# Mutations at the interface between a nanobody and a Vibrio gazogenes CDI immunity protein

Target, a CDI immunity protein domain-containing protein from Vibrio gazogenes: MDVHLFNEPNNGDQDSILMWYFNSINGNQFPSVIKKLLNKIGYGNEYFSCDFETLDEEEQPPFDGVCIRFMDDCTIVSHEYFYSFLITACSKFLESHIDRYEEMKSLIYNATVIRNHYSKQVNND

Starting nanobody: QVQLQESGGGLVQAGGSLRLSCAVSGSIADFVFLDWYRQAPGKQRELVASLVIGAPPLYADSVKGRFTITRDNAKNTVYLQMNSLKPEDTAVYYCHAAPDIGGRRPIGDDYWGQGTQVTVSS

This is the structural model for those sequences.
């Protein structure tokens, strides 16, 4: 069961690819997928994937950020932006799955800590 | 140490309204969760409403459209506006908060108020 968390954004293509990625996650698996993403373990299906590091340098050079792949096209977003979007996705999931609130609470907290870490790094560059 | 103090509870007839306040002894600007829970006699404590940092408010299905959670960062206060009250809303209401202290505390270490009684008569 797909979650369908997001409507079309008013922003640019980065919002669209992240909306499609999170919308593609099966609702039954949503909390477990978020847990993987917070541990920098990529998750994908036939059309979408998410990578936190280069797996094969011959196919893709190292990158800074999170690669959201649609088919063969990679869009790299900043860590801060990715985790901000992930927090929003978790909240939208809870709008229709409020019975999962206690399970998601620790995941959202962890996501906030990670996002704030990367927010500080951006400001220190 | 952060302390939370609820107020605004009381006795009200069905269809009435109450506004609960939760005064926090420190800044609430960076809290990850600011929530209201409730517990009726003989029942488990349940979430009523939540302010999650960076996200729209969340509500239990039983209160959607009737209750509104808000915050005032200048007053370090969280509010629960409760409209169209029903006898089923009778419970002790608890304020709950989880601060963002950069991982200084384990996940799940939270602050709770002492609770305020709301009684809705039929």

The site was a largely helical surface in the target's C-terminal portion. Initially, binder Val32 and Phe33 in CDR1 lay against target Tyr109, while binder Leu47 and Leu58 flanked target Tyr101. That tyrosine also formed hydrogen bonds with binder Asp35 and Ser50, and CDR3 made polar contacts with target Lys105 and Asn116.

Nothing was measured in the laboratory: structures and outcomes alike were computed. Each variant was made from, and compared with, the best design so far, called the working design. All mutations are in the binder, and both chains are numbered sequentially rather than by an antibody scheme.

## p.Phe33Tyr, p.Ile53Trp, p.Leu58Trp and p.His96Asn

Together, these four mutations greatly reduced predicted binding. Binder Phe33 had rested on target Tyr101, Lys105, Ile108 and Tyr109, and binder His96 had hydrogen-bonded to that lysine. In CDR2, Ile53 had contacted target Thr112, and Leu58 target Leu94, Glu95 and Tyr101. The variant could not be placed reliably. Two tryptophans may have crowded the interface, but no mutation was isolated.

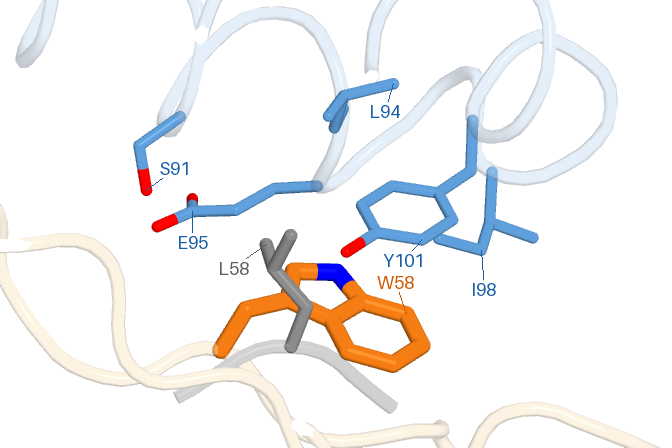
Close-up of p.Leu58Trp, with the old side chain gray, the new one orange, and target Leu94, Glu95, Tyr101 and their neighbours blue. Here and below, any dashes link polar atoms that lie close in one sampled model; the text counts only contacts that most of the models share.

## p.Ile107Gln

With p.Ile107Gln in CDR3, predicted binding was essentially unchanged. Neither the hydrophobic isoleucine nor the polar glutamine touched the target consistently, so there was apparently little to gain or lose. The starting nanobody remained the working design.

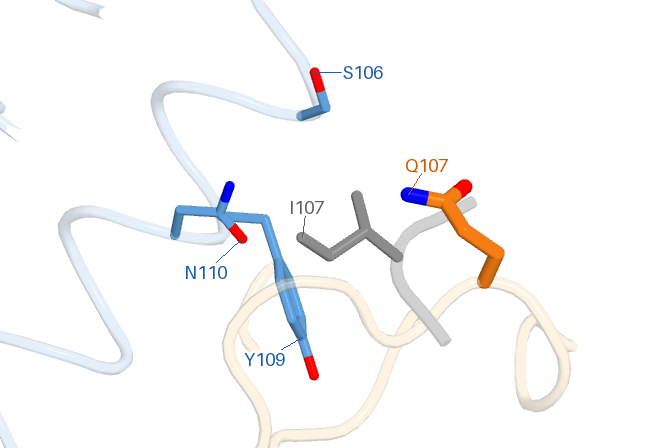
Close-up of p.Ile107Gln with target Ser106, Tyr109 and Asn110.

## p.Leu58Val

Shortening the CDR2 leucine through p.Leu58Val was predicted to weaken binding. The leucine had spanned target Leu94, Glu95 and Tyr101, whereas the valine variant had no dependable pose. Valine is also hydrophobic, but it is shorter and branches next to the backbone, suggesting that reach and shape mattered here.

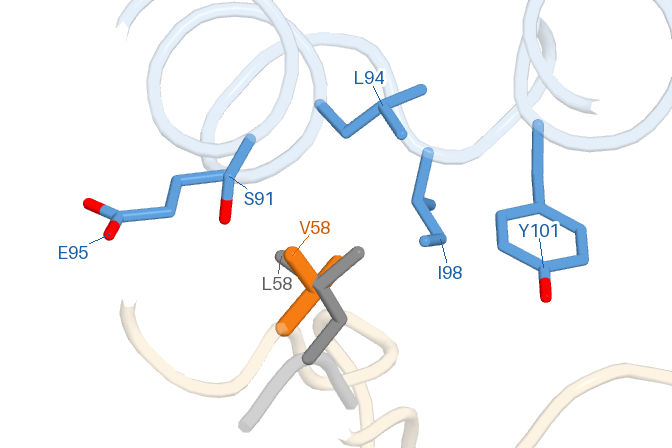
Close-up of p.Leu58Val with target Leu94, Glu95, Ile98 and Tyr101.

## p.Ile107Gly

Removing a CDR3 side chain with p.Ile107Gly left predicted affinity about the same. Glycine, like isoleucine, made no lasting target contact, and any added loop flexibility carried no evident cost. The mutation was not retained.

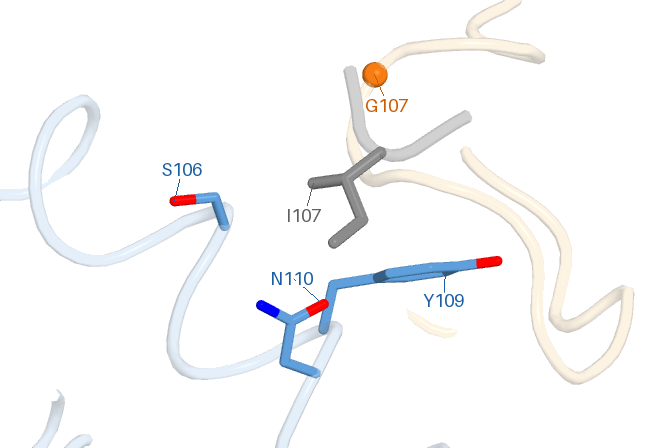
Close-up of p.Ile107Gly with target Ser106, Tyr109 and Asn110.

## p.Leu58Lys

The p.Leu58Lys variant was much less likely to bind, by the model, and its position on the target was uncertain. Although target Glu95 offered a possible charge partner, the leucine had also covered target Leu94 and Tyr101. A flexible, charged side chain was probably a poor substitute on that largely nonpolar patch.

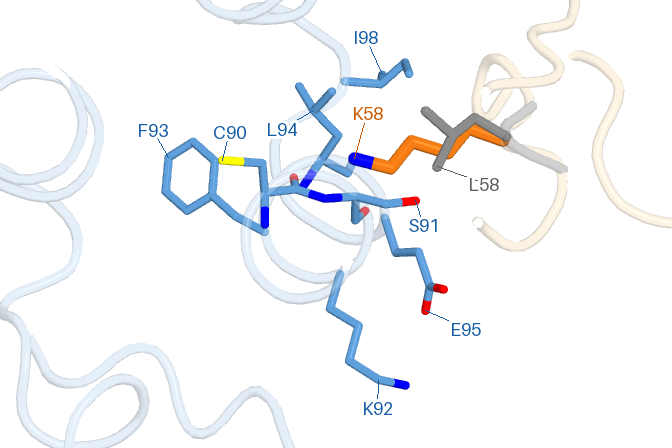
Close-up of p.Leu58Lys, laid onto the earlier design's pose, with target Leu94, Glu95 and Ile98.

## p.Arg104Leu

Predicted binding was improved by p.Arg104Leu in CDR3. The arginine had found no stable partner, whereas the leucine settled against target Val113. A nonpolar side chain plausibly covered this hydrophobic surface without the cost of stripping water from a charge. This variant became the working design.

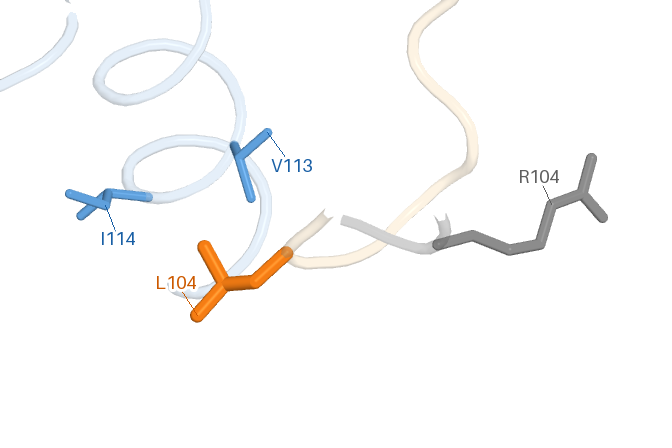
Close-up of p.Arg104Leu with target Val113 and Ile114, the old binder laid onto the new pose.

## p.Phe33Arg

Introducing p.Phe33Arg in CDR1 was predicted to weaken binding severely. The phenylalanine had sat among target Tyr101, Lys105, Ile108 and Tyr109, but no convincing complex emerged with arginine. A positive charge among nonpolar groups and beside a lysine was probably unfavorable, so Phe33 stayed.

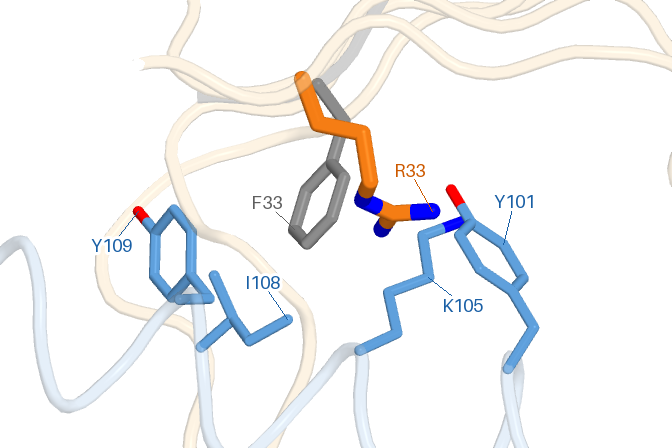
Close-up of p.Phe33Arg, laid onto the earlier design's pose, with target Tyr101, Lys105, Ile108 and Tyr109.

## p.Ala29Ser, p.Phe33Ile, p.Arg105Asp and p.Ile107Glu

This combination lowered predicted affinity. Binder Ile33 kept only target Tyr109 among the phenylalanine's partners, and binder position 29 made no regular contact before or after. In CDR3, Arg105 had grazed target Tyr109 and Ile107 had by now come to rest on target Ser106, but neither acidic replacement engaged the target.

Elsewhere, binder Ala98 gained contact with target Tyr109, while binder Asp35 lost a salt bridge to target Lys105. Any of these losses could have contributed, and the set was discarded.

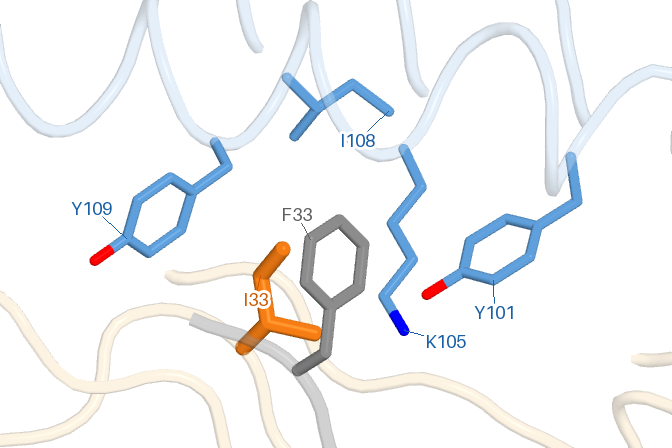
Close-up of p.Phe33Ile with target Tyr101, Lys105, Ile108 and Tyr109.

## p.Val32Leu

The p.Val32Leu variant was predicted to bind about as tightly as the working design. Leucine met the same target residues as valine, Tyr109 and Thr112, so the extra carbon at this CDR1 position seemed to fit without reaching anything new.

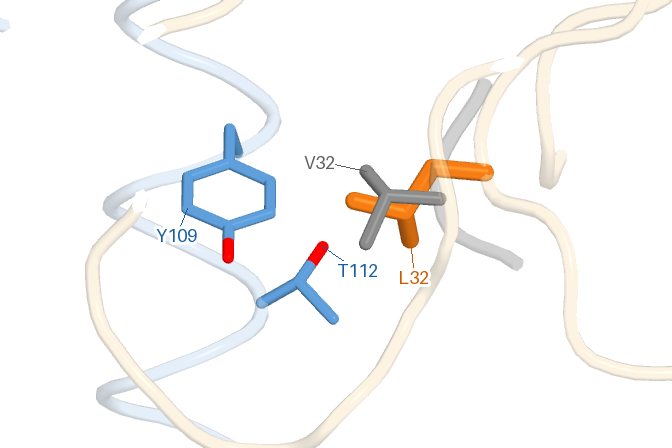
Close-up of p.Val32Leu with target Tyr109 and Thr112.

## p.Val32Ile

Predicted binding was likewise unchanged by p.Val32Ile. Isoleucine preserved the packing against target Tyr109 and Thr112, suggesting that any of these three branched aliphatic residues could serve. Valine was kept.

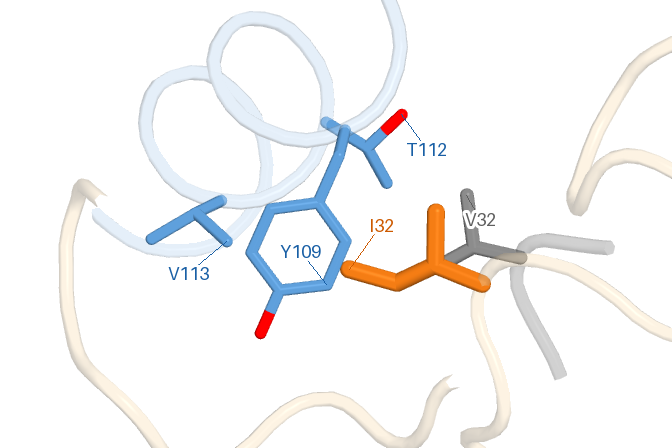
Close-up of p.Val32Ile with target Tyr109, Thr112 and Val113.

## p.Ala55Glu

With p.Ala55Glu in CDR2, predicted affinity was much higher. Alanine had only brushed target Ser91. Glutamate lay along target Ile87, Thr88 and Ser91 and formed a hydrogen bond with Thr88. Its methylene groups presumably supplied packing while its carboxylate found a polar partner, extending the interface along this helix. The mutation entered the working design.

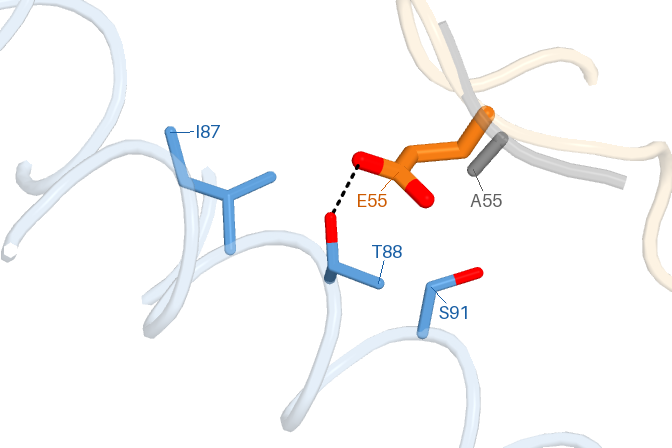
Close-up of p.Ala55Glu with target Ile87, Thr88 and Ser91.

## p.Glu55Ile

Replacing that glutamate through p.Glu55Ile sharply reduced predicted binding. Isoleucine still contacted target Ser91 but lost Ile87 and Thr88, including the hydrogen bond. Hydrophobic bulk apparently could not replace a longer side chain with a polar tip, and Glu55 was retained.

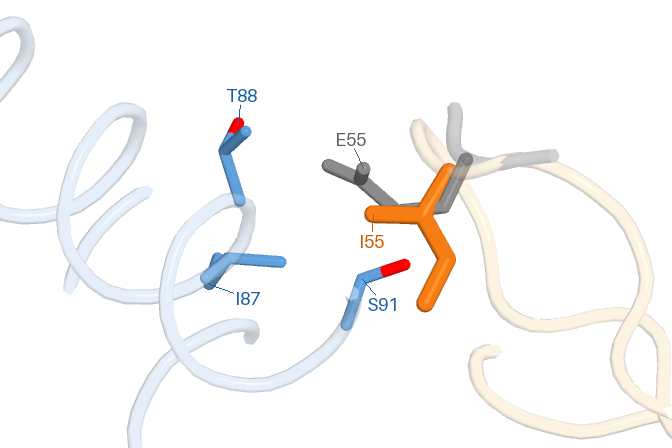
Close-up of p.Glu55Ile with target Ile87, Thr88 and Ser91.

## p.Phe33Ile, p.Val52Ile, p.Arg105Asn and p.Asp109Asn

The variant carrying these four mutations was predicted to bind more tightly. In CDR2, Ile52 packed against target Ile108, which valine had scarcely reached, while binder Ile33 again kept only target Tyr109. In CDR3, Asn105 gave up the arginine's glancing contacts with target Tyr109 and Asn110, and Asn109 lightly touched target Tyr109, where aspartate had lacked a steady partner.

Binder Ile53, Ala98 and Leu104 gained contacts with target Thr112, Tyr109 and His117, respectively. Binder Leu104 left target Asn110, and binder Ile101 lost a backbone hydrogen bond to target Tyr109. The larger residue at binder position 52 may have compensated for the smaller one at 33, although no variant separated their effects. All four mutations were carried forward.

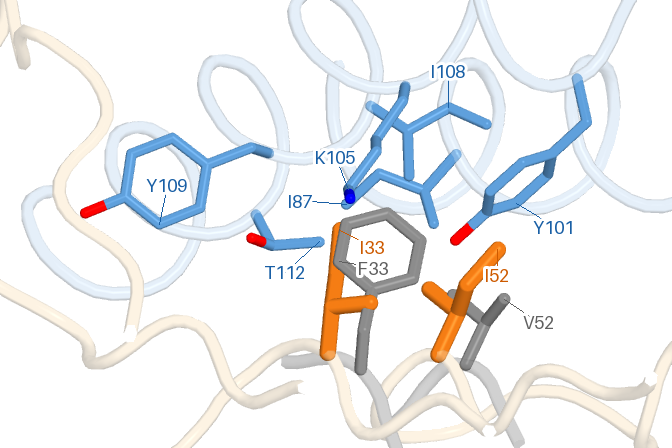
Close-up of p.Phe33Ile and p.Val52Ile with target Tyr101, Lys105, Ile108, Tyr109 and Thr112.

## p.Pro56His, p.Tyr59Asn, p.Pro99Trp and p.Gly102Ser

Predicted affinity was far lower with this set. In CDR3, the backbone of Pro99 had hydrogen-bonded to target Tyr109, which tryptophan merely skimmed, and Ser102 lost the glycine's faint contact with target Val113. In CDR2, His56 packed against target Glu95, whereas proline had grazed Ser91. Binder position 59 stayed in marginal contact with target Ile98.

Binder Ile33 gained target Lys105, but binder Tyr37, Ile53 and Glu55 lost packing against target Glu102, Thr112 and Ser91, respectively. Replacing two prolines and a glycine may have reshaped the loops, which would account for such scattered losses.

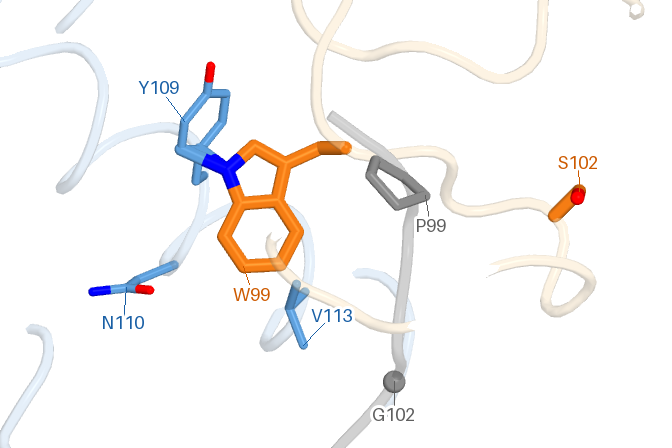
Close-up of p.Pro99Trp and p.Gly102Ser with target Tyr109, Asn110 and Val113.

## p.Val32Ile, p.Glu55Gln, p.Pro106Leu and p.Gly108Glu

These mutations together left predicted binding roughly unchanged and were not adopted. Binder Ile32 preserved the valine's contacts. Binder Gln55 reproduced those of glutamate, including the hydrogen bond to target Thr88, suggesting that length and polarity mattered more than charge.

In CDR3, Leu106 lay against target Lys105, Ser106 and Tyr109 instead of the proline's Asn110 and Val113, and Glu108 lost the glycine's slight contact with target Tyr109. Binder Leu104 moved from target His117 and Tyr118 to Val113 and made a backbone hydrogen bond with target Asn110. Binder Ile33 gained target Lys105, and binder Ile53 lost target Thr112. These exchanges may have offset one another.

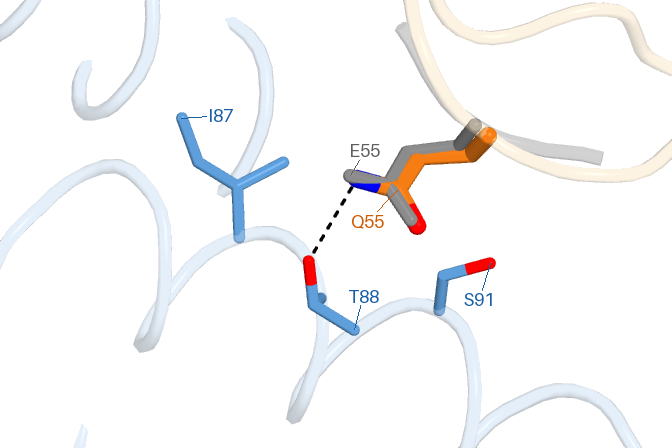
Close-up of p.Glu55Gln with target Ile87, Thr88 and Ser91.

## p.Asp35Thr, p.Leu58Phe, p.Asp100Glu and p.Ile101Val

By the model, this variant was far less likely to bind. Binder Asp35 had formed a hydrogen bond with target Tyr101 and a salt bridge with target Lys105, and binder Leu58 had covered target Leu94 and Glu95. In CDR3, Asp100 had hydrogen-bonded to target Asn116, while Ile101 had just touched target Tyr109 and Val113. No reliable pose remained to show what replaced these contacts. The outcome fitted the earlier sensitivity of binder position 58 but could not be assigned to it alone.

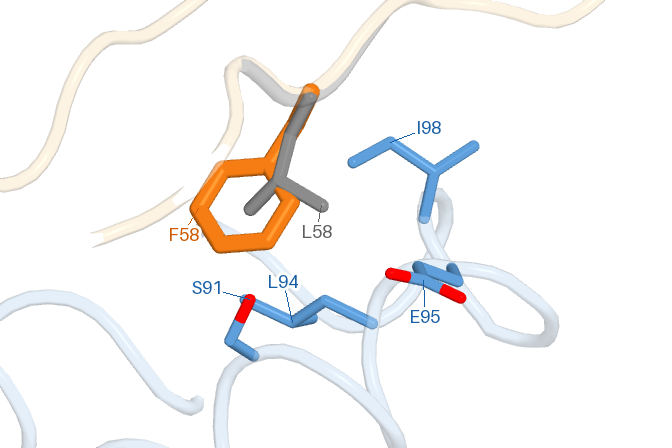
Close-up of p.Leu58Phe with target Ser91, Leu94, Glu95 and Ile98.

## p.Asp35Ser, p.Leu104Phe, p.Asn105Asp and p.Asp109Lys relative to the start (p.Asn109Lys in the working design)

With p.Asp35Ser, p.Leu104Phe, p.Asn105Asp and p.Asn109Lys, predicted affinity stayed about level. Binder Phe104 rested on target His117 and Tyr118, as leucine had. Binder position 105 remained without a steady partner, and binder position 109 still only brushed target Tyr109.

Binder Ser35 lost both polar bonds of the aspartate and hardly reached target Tyr101. Binder Tyr37 also lost its hydrogen bond to target Lys105, and binder Ile53 left target Thr112. However, binder Asp110 formed a salt bridge with that lysine and binder Leu58 regained target Tyr101, perhaps compensating. The working design stood.

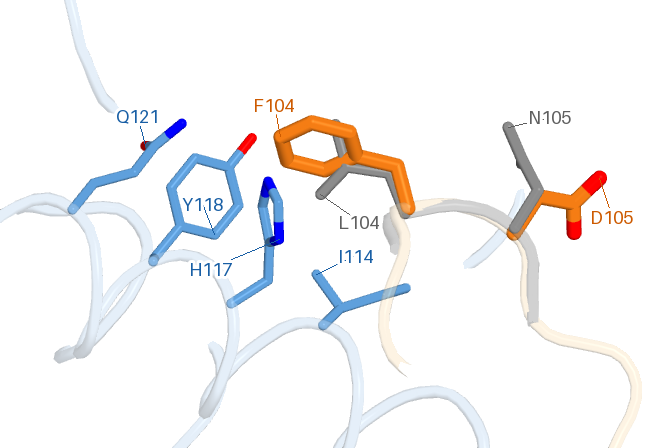
Close-up of p.Leu104Phe and p.Asn105Asp with target Ile114, His117, Tyr118 and Gln121.

## The final design and the preferences of the site

The best design overall carried p.Phe33Ile, p.Val52Ile, p.Ala55Glu, p.Arg104Leu, p.Arg105Asn and p.Asp109Asn. Its interface was modelled with confidence, and it was predicted to bind much more tightly than the starting nanobody.

Final sequence: QVQLQESGGGLVQAGGSLRLSCAVSGSIADFVILDWYRQAPGKQRELVASLIIGEPPLYADSVKGRFTITRDNAKNTVYLQMNSLKPEDTAVYYCHAAPDIGGLNPIGNDYWGQGTQVTVSS

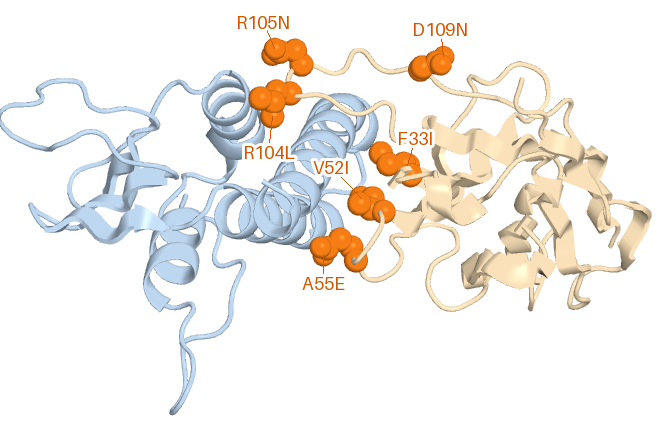
The whole final complex, with the target pale blue, the binder pale orange and side chains that differ from the start shown as orange spheres.

The predictions favored a long, polar-tipped side chain at binder position 55, lying along target Ile87 and Ser91 and hydrogen-bonding to Thr88. Glutamate served, as did glutamine within a combination. They also favored leucine at binder position 58 against target Leu94 and Glu95, and a hydrophobic residue at 104, leucine or apparently phenylalanine, near target Val113, His117 and Tyr118.

Around target Ile108, Tyr109 and Thr112, the preferred designs used nonpolar side chains: valine, leucine or isoleucine at binder position 32, and isoleucine at 52 and 53. Isoleucine at 33 was favored in the set that included Ile52, but not in an earlier one without it. The final model also paired target Tyr101, Glu102, Lys105 and Asn116 with polar binder residues, including Asp35, Tyr37, Ser50, His96 and Asp100. These were not tested singly, and Asp35 proved replaceable in one variant where Asp110 took over its salt bridge.

The predictions argued against arginine at binder position 33, alanine or isoleucine at 55, and valine or lysine at 58. Aromatic residues at 58 and replacement of Pro56, Pro99 and Gly102 were also disfavored, though only in combination with other changes.